The target is a DUF5606 domain-containing protein from Bacteroidales.

Target sequence: MKDTILSISGRPGLFRLVAQGHGNLIIENILDKKRSAAGGRDRVTSLNDVSMYTDEDDVALTQVFENIFKATEGKKASIDYKRASEAEIRDFMATALPNYDRDRVHVSDMRKLAQWYNILIEAGVTEFADEAPATEDNE

Starting minibinder sequence: GVDFDSLSEKQKEKLVELLREDEEMYRFFKKVAKKAGITEEELKEIRNNKGQFLNFAMYAYYNAEELLGEDAEAFYELFEKIFKKAQQ

All structures and binding effects described here are computed predictions, not experimental measurements.

## Step 1: Helices 2 and 4

What does A36L/G51N do to the starting binder? The modelled interface improves, and this design becomes the current lead. In helix 2, L36 keeps the backbone hydrogen bond to target R35 and now lies against target I26, a natural partner for a hydrophobic side chain. In helix 4, N51 adds a hydrogen bond to target D42, where glycine had no steady contact. Elsewhere, binder I38 loses target I26 and binder Y59 gains target N24. Either substitution could account for the gain, and both are carried forward.

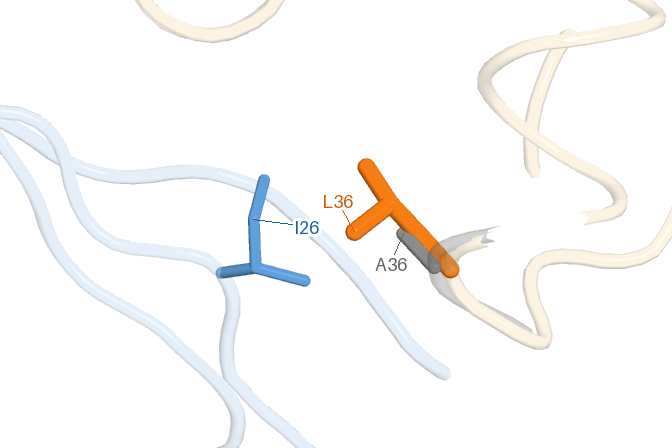
A36L beside target I26, with the old side chain in gray, the new one in orange and target residues in blue. The close-ups each come from a single predicted structure, whose polar contacts are dashed; the discussion ignores those that don't recur across predictions.

## Step 2: Positions 45, 51, 59 and 62

How does E45W/N51W/Y59Q/Y62S fare? It ranks far worse than the current lead, and the binder cannot be placed reliably. The replaced residues supplied a salt bridge to target K34, the hydrogen bond to target D42, and tyrosine contacts with target A19, Q20, H22, N24 and I26. Disturbing so much at once may explain the result.

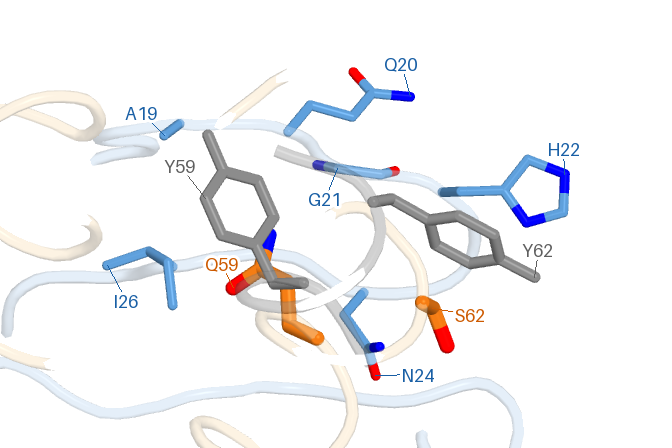
Y59Q/Y62S with target A19, Q20, G21, H22, N24 and I26.

## Step 3: Positions 36 and 42

Does L36I/E42D make a difference? The ranking is essentially unchanged, so the lead stays. Binder I36 still meets target I26, and the shorter aspartate in helix 3 still rests against target K34 and R35, hydrogen-bonding to the latter's backbone. Binder I38 regains target I26 while binder Y59 loses target N24. Preserving the chemistry at both positions seems enough here.

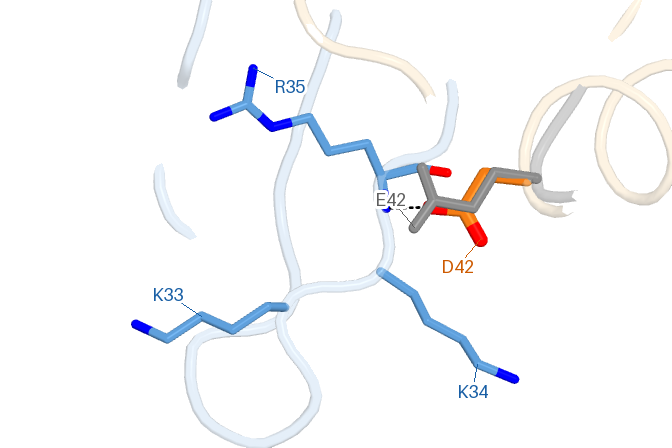
Binder E42D beside target K33, K34 and R35.

## Step 4: Positions 42 and 59

What follows from E42P/Y59F? The modelled interface deteriorates. Binder F59 keeps all the tyrosine's contacts, but P42 retains only target K34, giving up both the packing and the hydrogen bond with target R35. Binder Q52 also stops packing against target A37. Proline has no polar side chain to offer and is the likelier cause, though it is not tested alone.

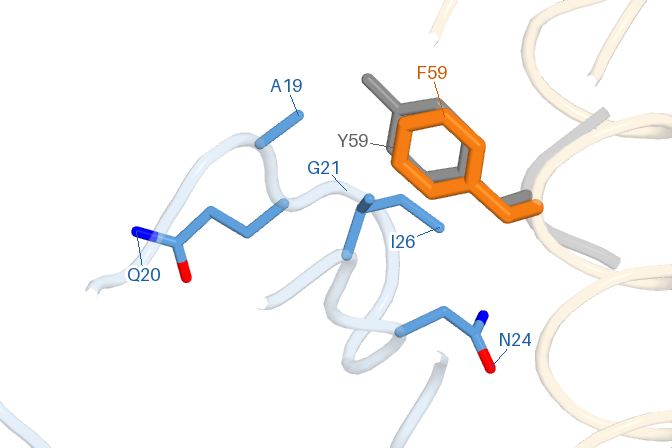
Y59F with target A19, Q20, G21, N24 and I26.

## Step 5: Positions 37, 42, 45 and 59

How does G37V/E42K/E45K/Y59L compare? It is predicted to destabilize the complex severely, and no dependable binding arrangement emerges. Lysines replace the glutamates facing target K34 and R35, plausibly turning attraction into repulsion. The binder also loses the aromatic ring at 59 and a flexible loop glycine that only grazed target R35, so charge may not be the whole explanation.

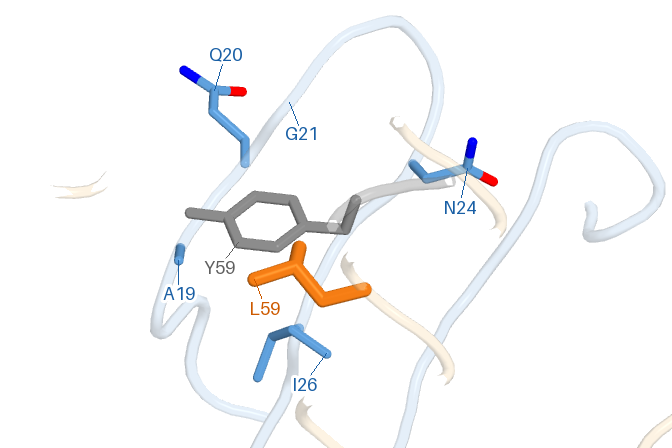
Y59L with target A19, Q20, G21, N24 and I26.

## Step 6: Helix 3

What happens with E45D/I46S? The design ranks much worse. Binder D45 preserves the salt bridge to target K34, but the small, polar S46 loses isoleucine's contact with target S36. Binder E42 no longer packs against target R35, and binder Q52 lets go of target A37, although binder N55 picks it up. Hydrophobic bulk at 46 may help seat its neighbours.

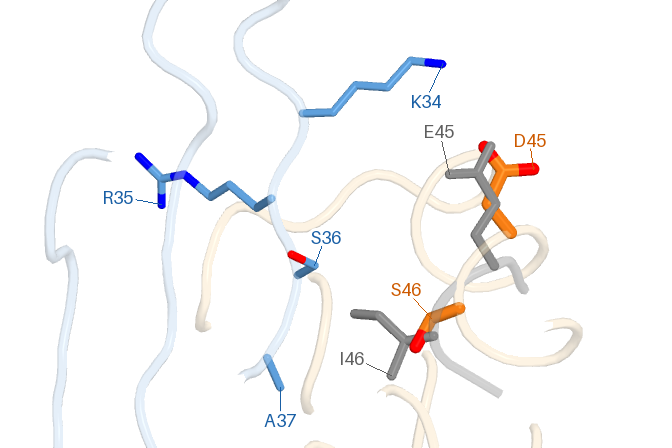
E45D/I46S beside target K34, R35, S36 and A37.

## Step 7: Positions 38 and 52

Where does I38V/Q52P lead? The modelled interface deteriorates sharply. In the binder's loop, V38 still touches target R35. In helix 4, Q52 lay against target R11 and A37 and hydrogen-bonded to the A37 backbone, whereas proline merely brushes them and cannot donate that bond. Binder N55 gains target A37, but binder K50 comes near the similarly charged target R41.

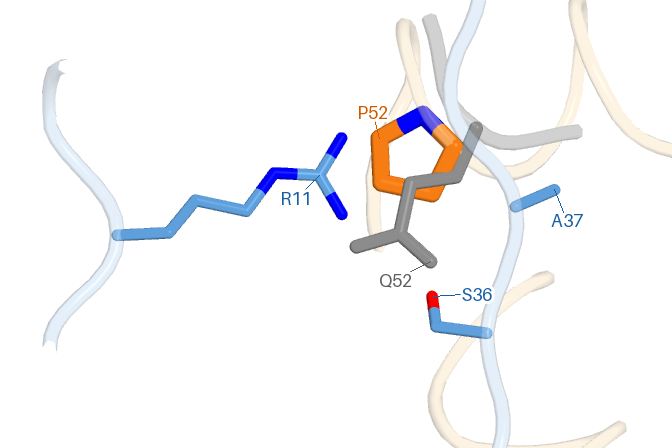
Q52P beside target R11, S36 and A37.

## Step 8: Positions 38 and 51

And what about I38V/N51Y? This pair ranks far below the current lead. Binder V38 keeps target R35, while Y51 extends asparagine's hydrogen bond with target D42 into packing and backbone hydrogen bonds along target G39, R41 and D42. Binder N55 also gains a hydrogen bond to target N24. These richer contacts do not explain the drop. I38V is shared with step 7 and could contribute to both results.

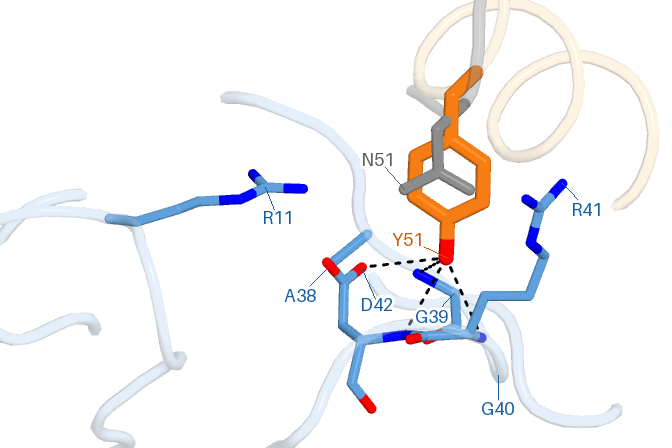
N51Y with target R11, A38, G39, R41 and D42.

## Step 9: Positions 38 and 42

What is the effect of I38L/E42Q? It is predicted to destabilize the complex. Binder L38 touches target R35 as isoleucine did. Binder Q42 keeps target K34 and the hydrogen bond to the R35 backbone, but no longer packs against R35. Removing a negative charge beside two basic residues may be the cost, though the altered loop side chain could also matter.

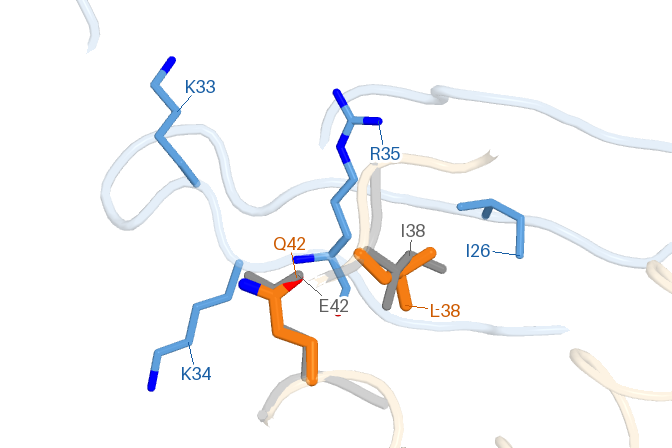
I38L/E42Q with target I26, K33, K34 and R35.

## Step 10: Positions 6, 32, 55 and 58

How does S6A/V32A/N55A/M58Q perform? It ranks better and becomes the current lead, carrying all four substitutions forward. Binder positions 6 and 32 have no steady target contact before or after. In helix 4, the smaller A55 still meets target A38, and Q58 keeps methionine's packing against target N24 while adding a hydrogen bond, as one amide can with another. Binder Y59 gains target G21, and binder K12 is no longer near the positive target R41. The new bond is a plausible contributor, but no substitution is isolated.

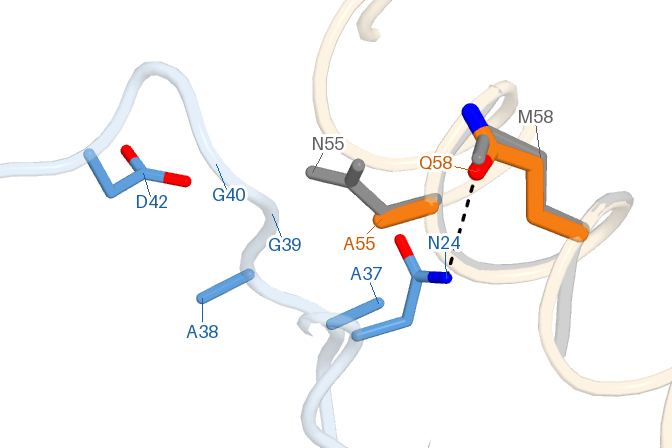
N55A/M58Q with target N24, A37, A38, G39 and D42.

## Step 11: Positions 36, 45, 46 and 56

What does L36V/E45H/I46L/F56M do to this lead? The modelled interface deteriorates. Binder V36 keeps leucine's contacts, and M56, like phenylalanine, only skims target I26 and A37. Binder L46 retains target S36 and, along with binder A55, gains target A37. However, H45 gives up the salt bridge to target K34, and binder Q52 loses its hydrogen bond to target A37. Those polar losses may outweigh the added packing.

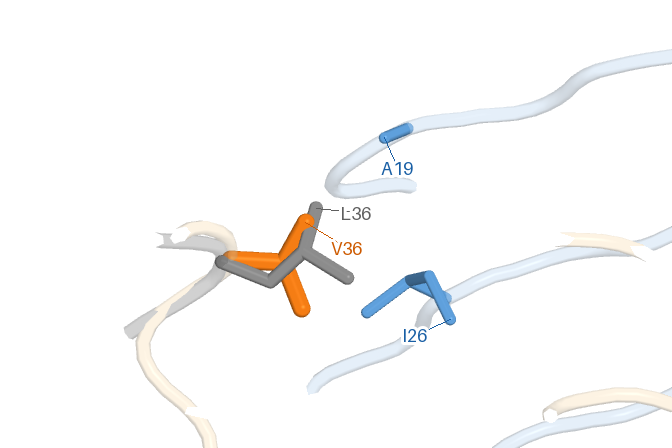
L36V beside target A19 and I26.

## Step 12: Positions 36 and 62

How do things change with L36K/Y62R? A large destabilization of the complex is predicted. Binder K36 keeps its backbone bond to target R35 but leaves target I26 for A19. Binder R62 stays against target H22 and adds a hydrogen bond to its backbone, while binder Y59 loses target G21. Trading hydrophobic cover over target I26 for a charge is one plausible reason.

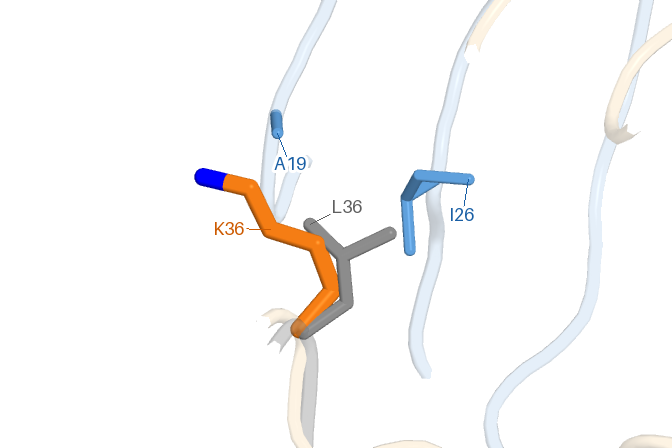
L36K beside target A19 and I26.

## Step 13: Positions 36, 52, 56 and 62

What comes of L36F/Q52Y/F56K/Y62Q? It ranks far worse, and the prediction cannot settle on a placement. Large rings replace the binder residues that met target I26, R11 and A37, a charge enters at the edge of target I26 and A37, and the ring against target H22 is removed. Crowding or a poorly accommodated charge could be responsible.

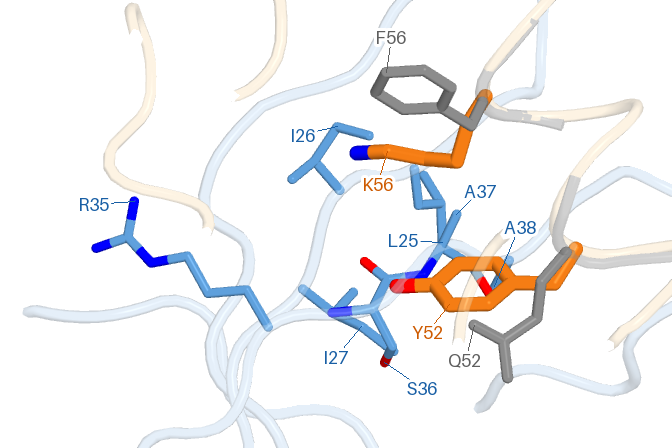
Q52Y/F56K, laid onto the earlier design's pose, with target I26, R35, S36, A37 and A38.

## Step 14: Positions 56 and 59

How does F56A/Y59E turn out? The modelled interface deteriorates greatly. Binder E59 keeps target I26 and hydrogen-bonds to the G21 backbone, but loses tyrosine's packing across target A19, Q20 and G21. Binder A56 only grazes target A37. Binder L36, Q52 and A55 also lose target I26, R11 and A38, respectively, suggesting that the two rings support the wider interface.

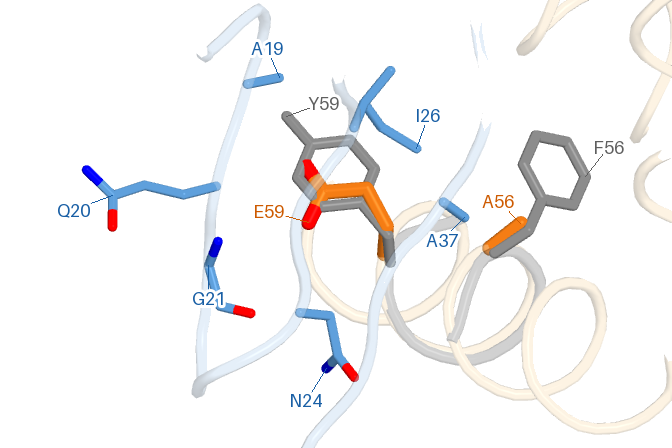
F56A/Y59E with target A19, Q20, G21, N24, I26 and A37.

## Step 15: Positions 56 and 58

What does F56M/Q58E bring? It ranks worse than the current lead. Binder M56 loses phenylalanine's faint contact with target I26. Binder E58 gives up the hydrogen bond and close packing with target N24, and binder Y62 comes away from target H22. A neutral side chain may suit this spot better than a carboxylate, although F56M, also present in step 11, could share the blame.

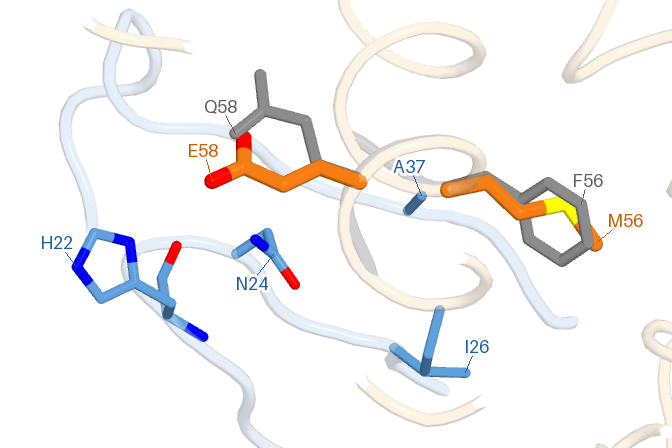
F56M/Q58E with target H22, N24, I26 and A37.

## Step 16: Positions 46 and 62

What is the result of I46V/Y62L? The pair is predicted to destabilize the complex. Binder V46 still reaches target S36, but L62 loses tyrosine's contact with target H22 and scarcely meets target N24. Binder Q52 detaches from target A37, and binder Q58 loses its hydrogen bond to target N24. Every replacement of I46 tried coincides with loss of the Q52 hydrogen bond, hinting that isoleucine's shape helps position it.

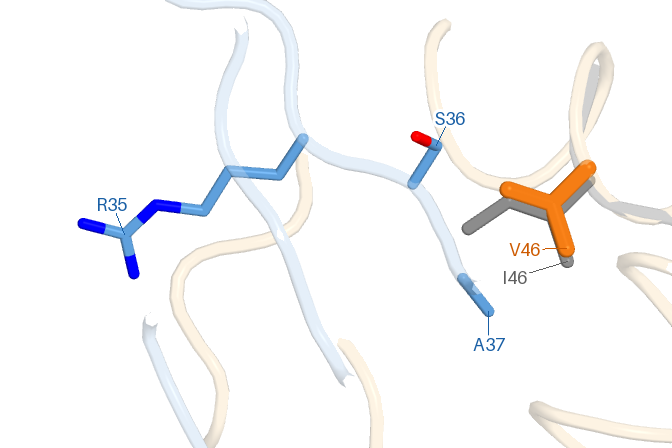
I46V beside target R35, S36 and A37.

## Step 17: Positions 42, 45, 51 and 55

How does E42D/E45V/N51Y/A55G rank? It comes out far worse, leaving the lead unchanged. Binder D42 keeps target K34 and the backbone bond to target R35 but stops packing against R35. Binder V45 loses the salt bridge, Y51 swaps target D42 for R41, and G55 loses target A38. E42D was tolerated in step 3, so the other substitutions seem likelier causes.

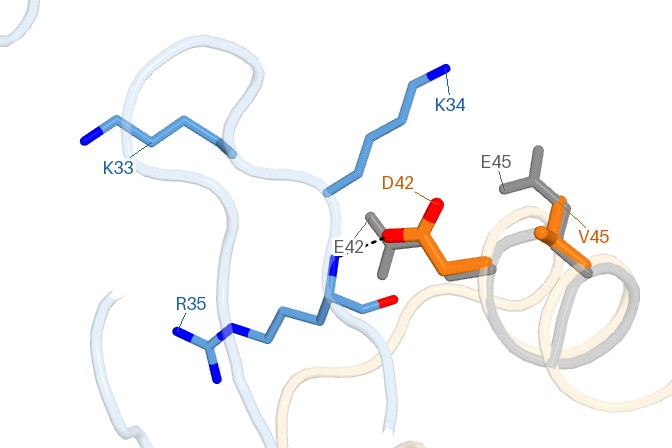
Binder E42D/E45V beside target K33, K34 and R35.

## What the predictions favor

The best design overall comes from step 10. It carries S6A/V32A/A36L/G51N/N55A/M58Q, ranks better than the start and has a confidently predicted interface.

Final sequence: GVDFDALSEKQKEKLVELLREDEEMYRFFKKAAKKLGITEEELKEIRNNKNQFLAFAQYAYYNAEELLGEDAEAFYELFEKIFKKAQQ

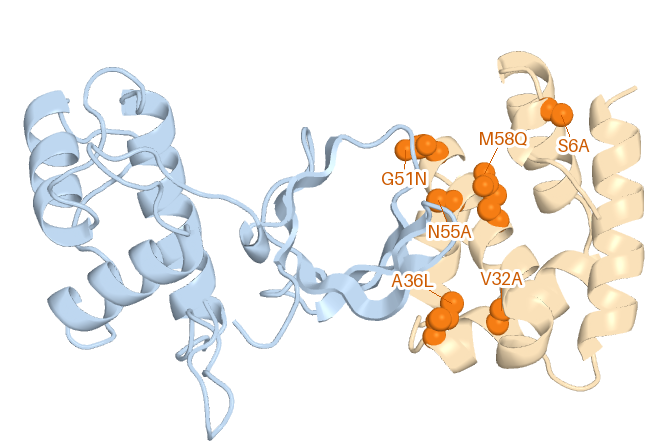
The final complex, with the target in pale blue, the binder in pale orange and side chains that differ from the start as orange spheres.

Because substitutions always come in groups, preferences at single positions remain inferences. Around target I26, the predictions favor hydrophobic binder residues: leucine or isoleucine at 36, isoleucine at 38, and an aromatic ring at 59 that also covers target A19 to G21. They likewise favor keeping binder I46 against target S36, Y62 against target H22, and F56 at the edge of the contact.

The target's basic residues appear to want acidic partners, with binder 42 and 45 facing target K34 and R35, and binder E9 pairing with target R41. Neutral amides supply hydrogen bonds from binder N51 to target D42, binder Q52 to the target A37 backbone, and binder Q58 to target N24. Alanine at binder 55 suffices against target A38.

The predictions argue against removing or reversing the binder's negative charges at 42 and 45, placing proline at 42 or 52, shrinking 38 or 46, putting large rings at 51, and introducing charges at 36, 56, 58, 59 or 62.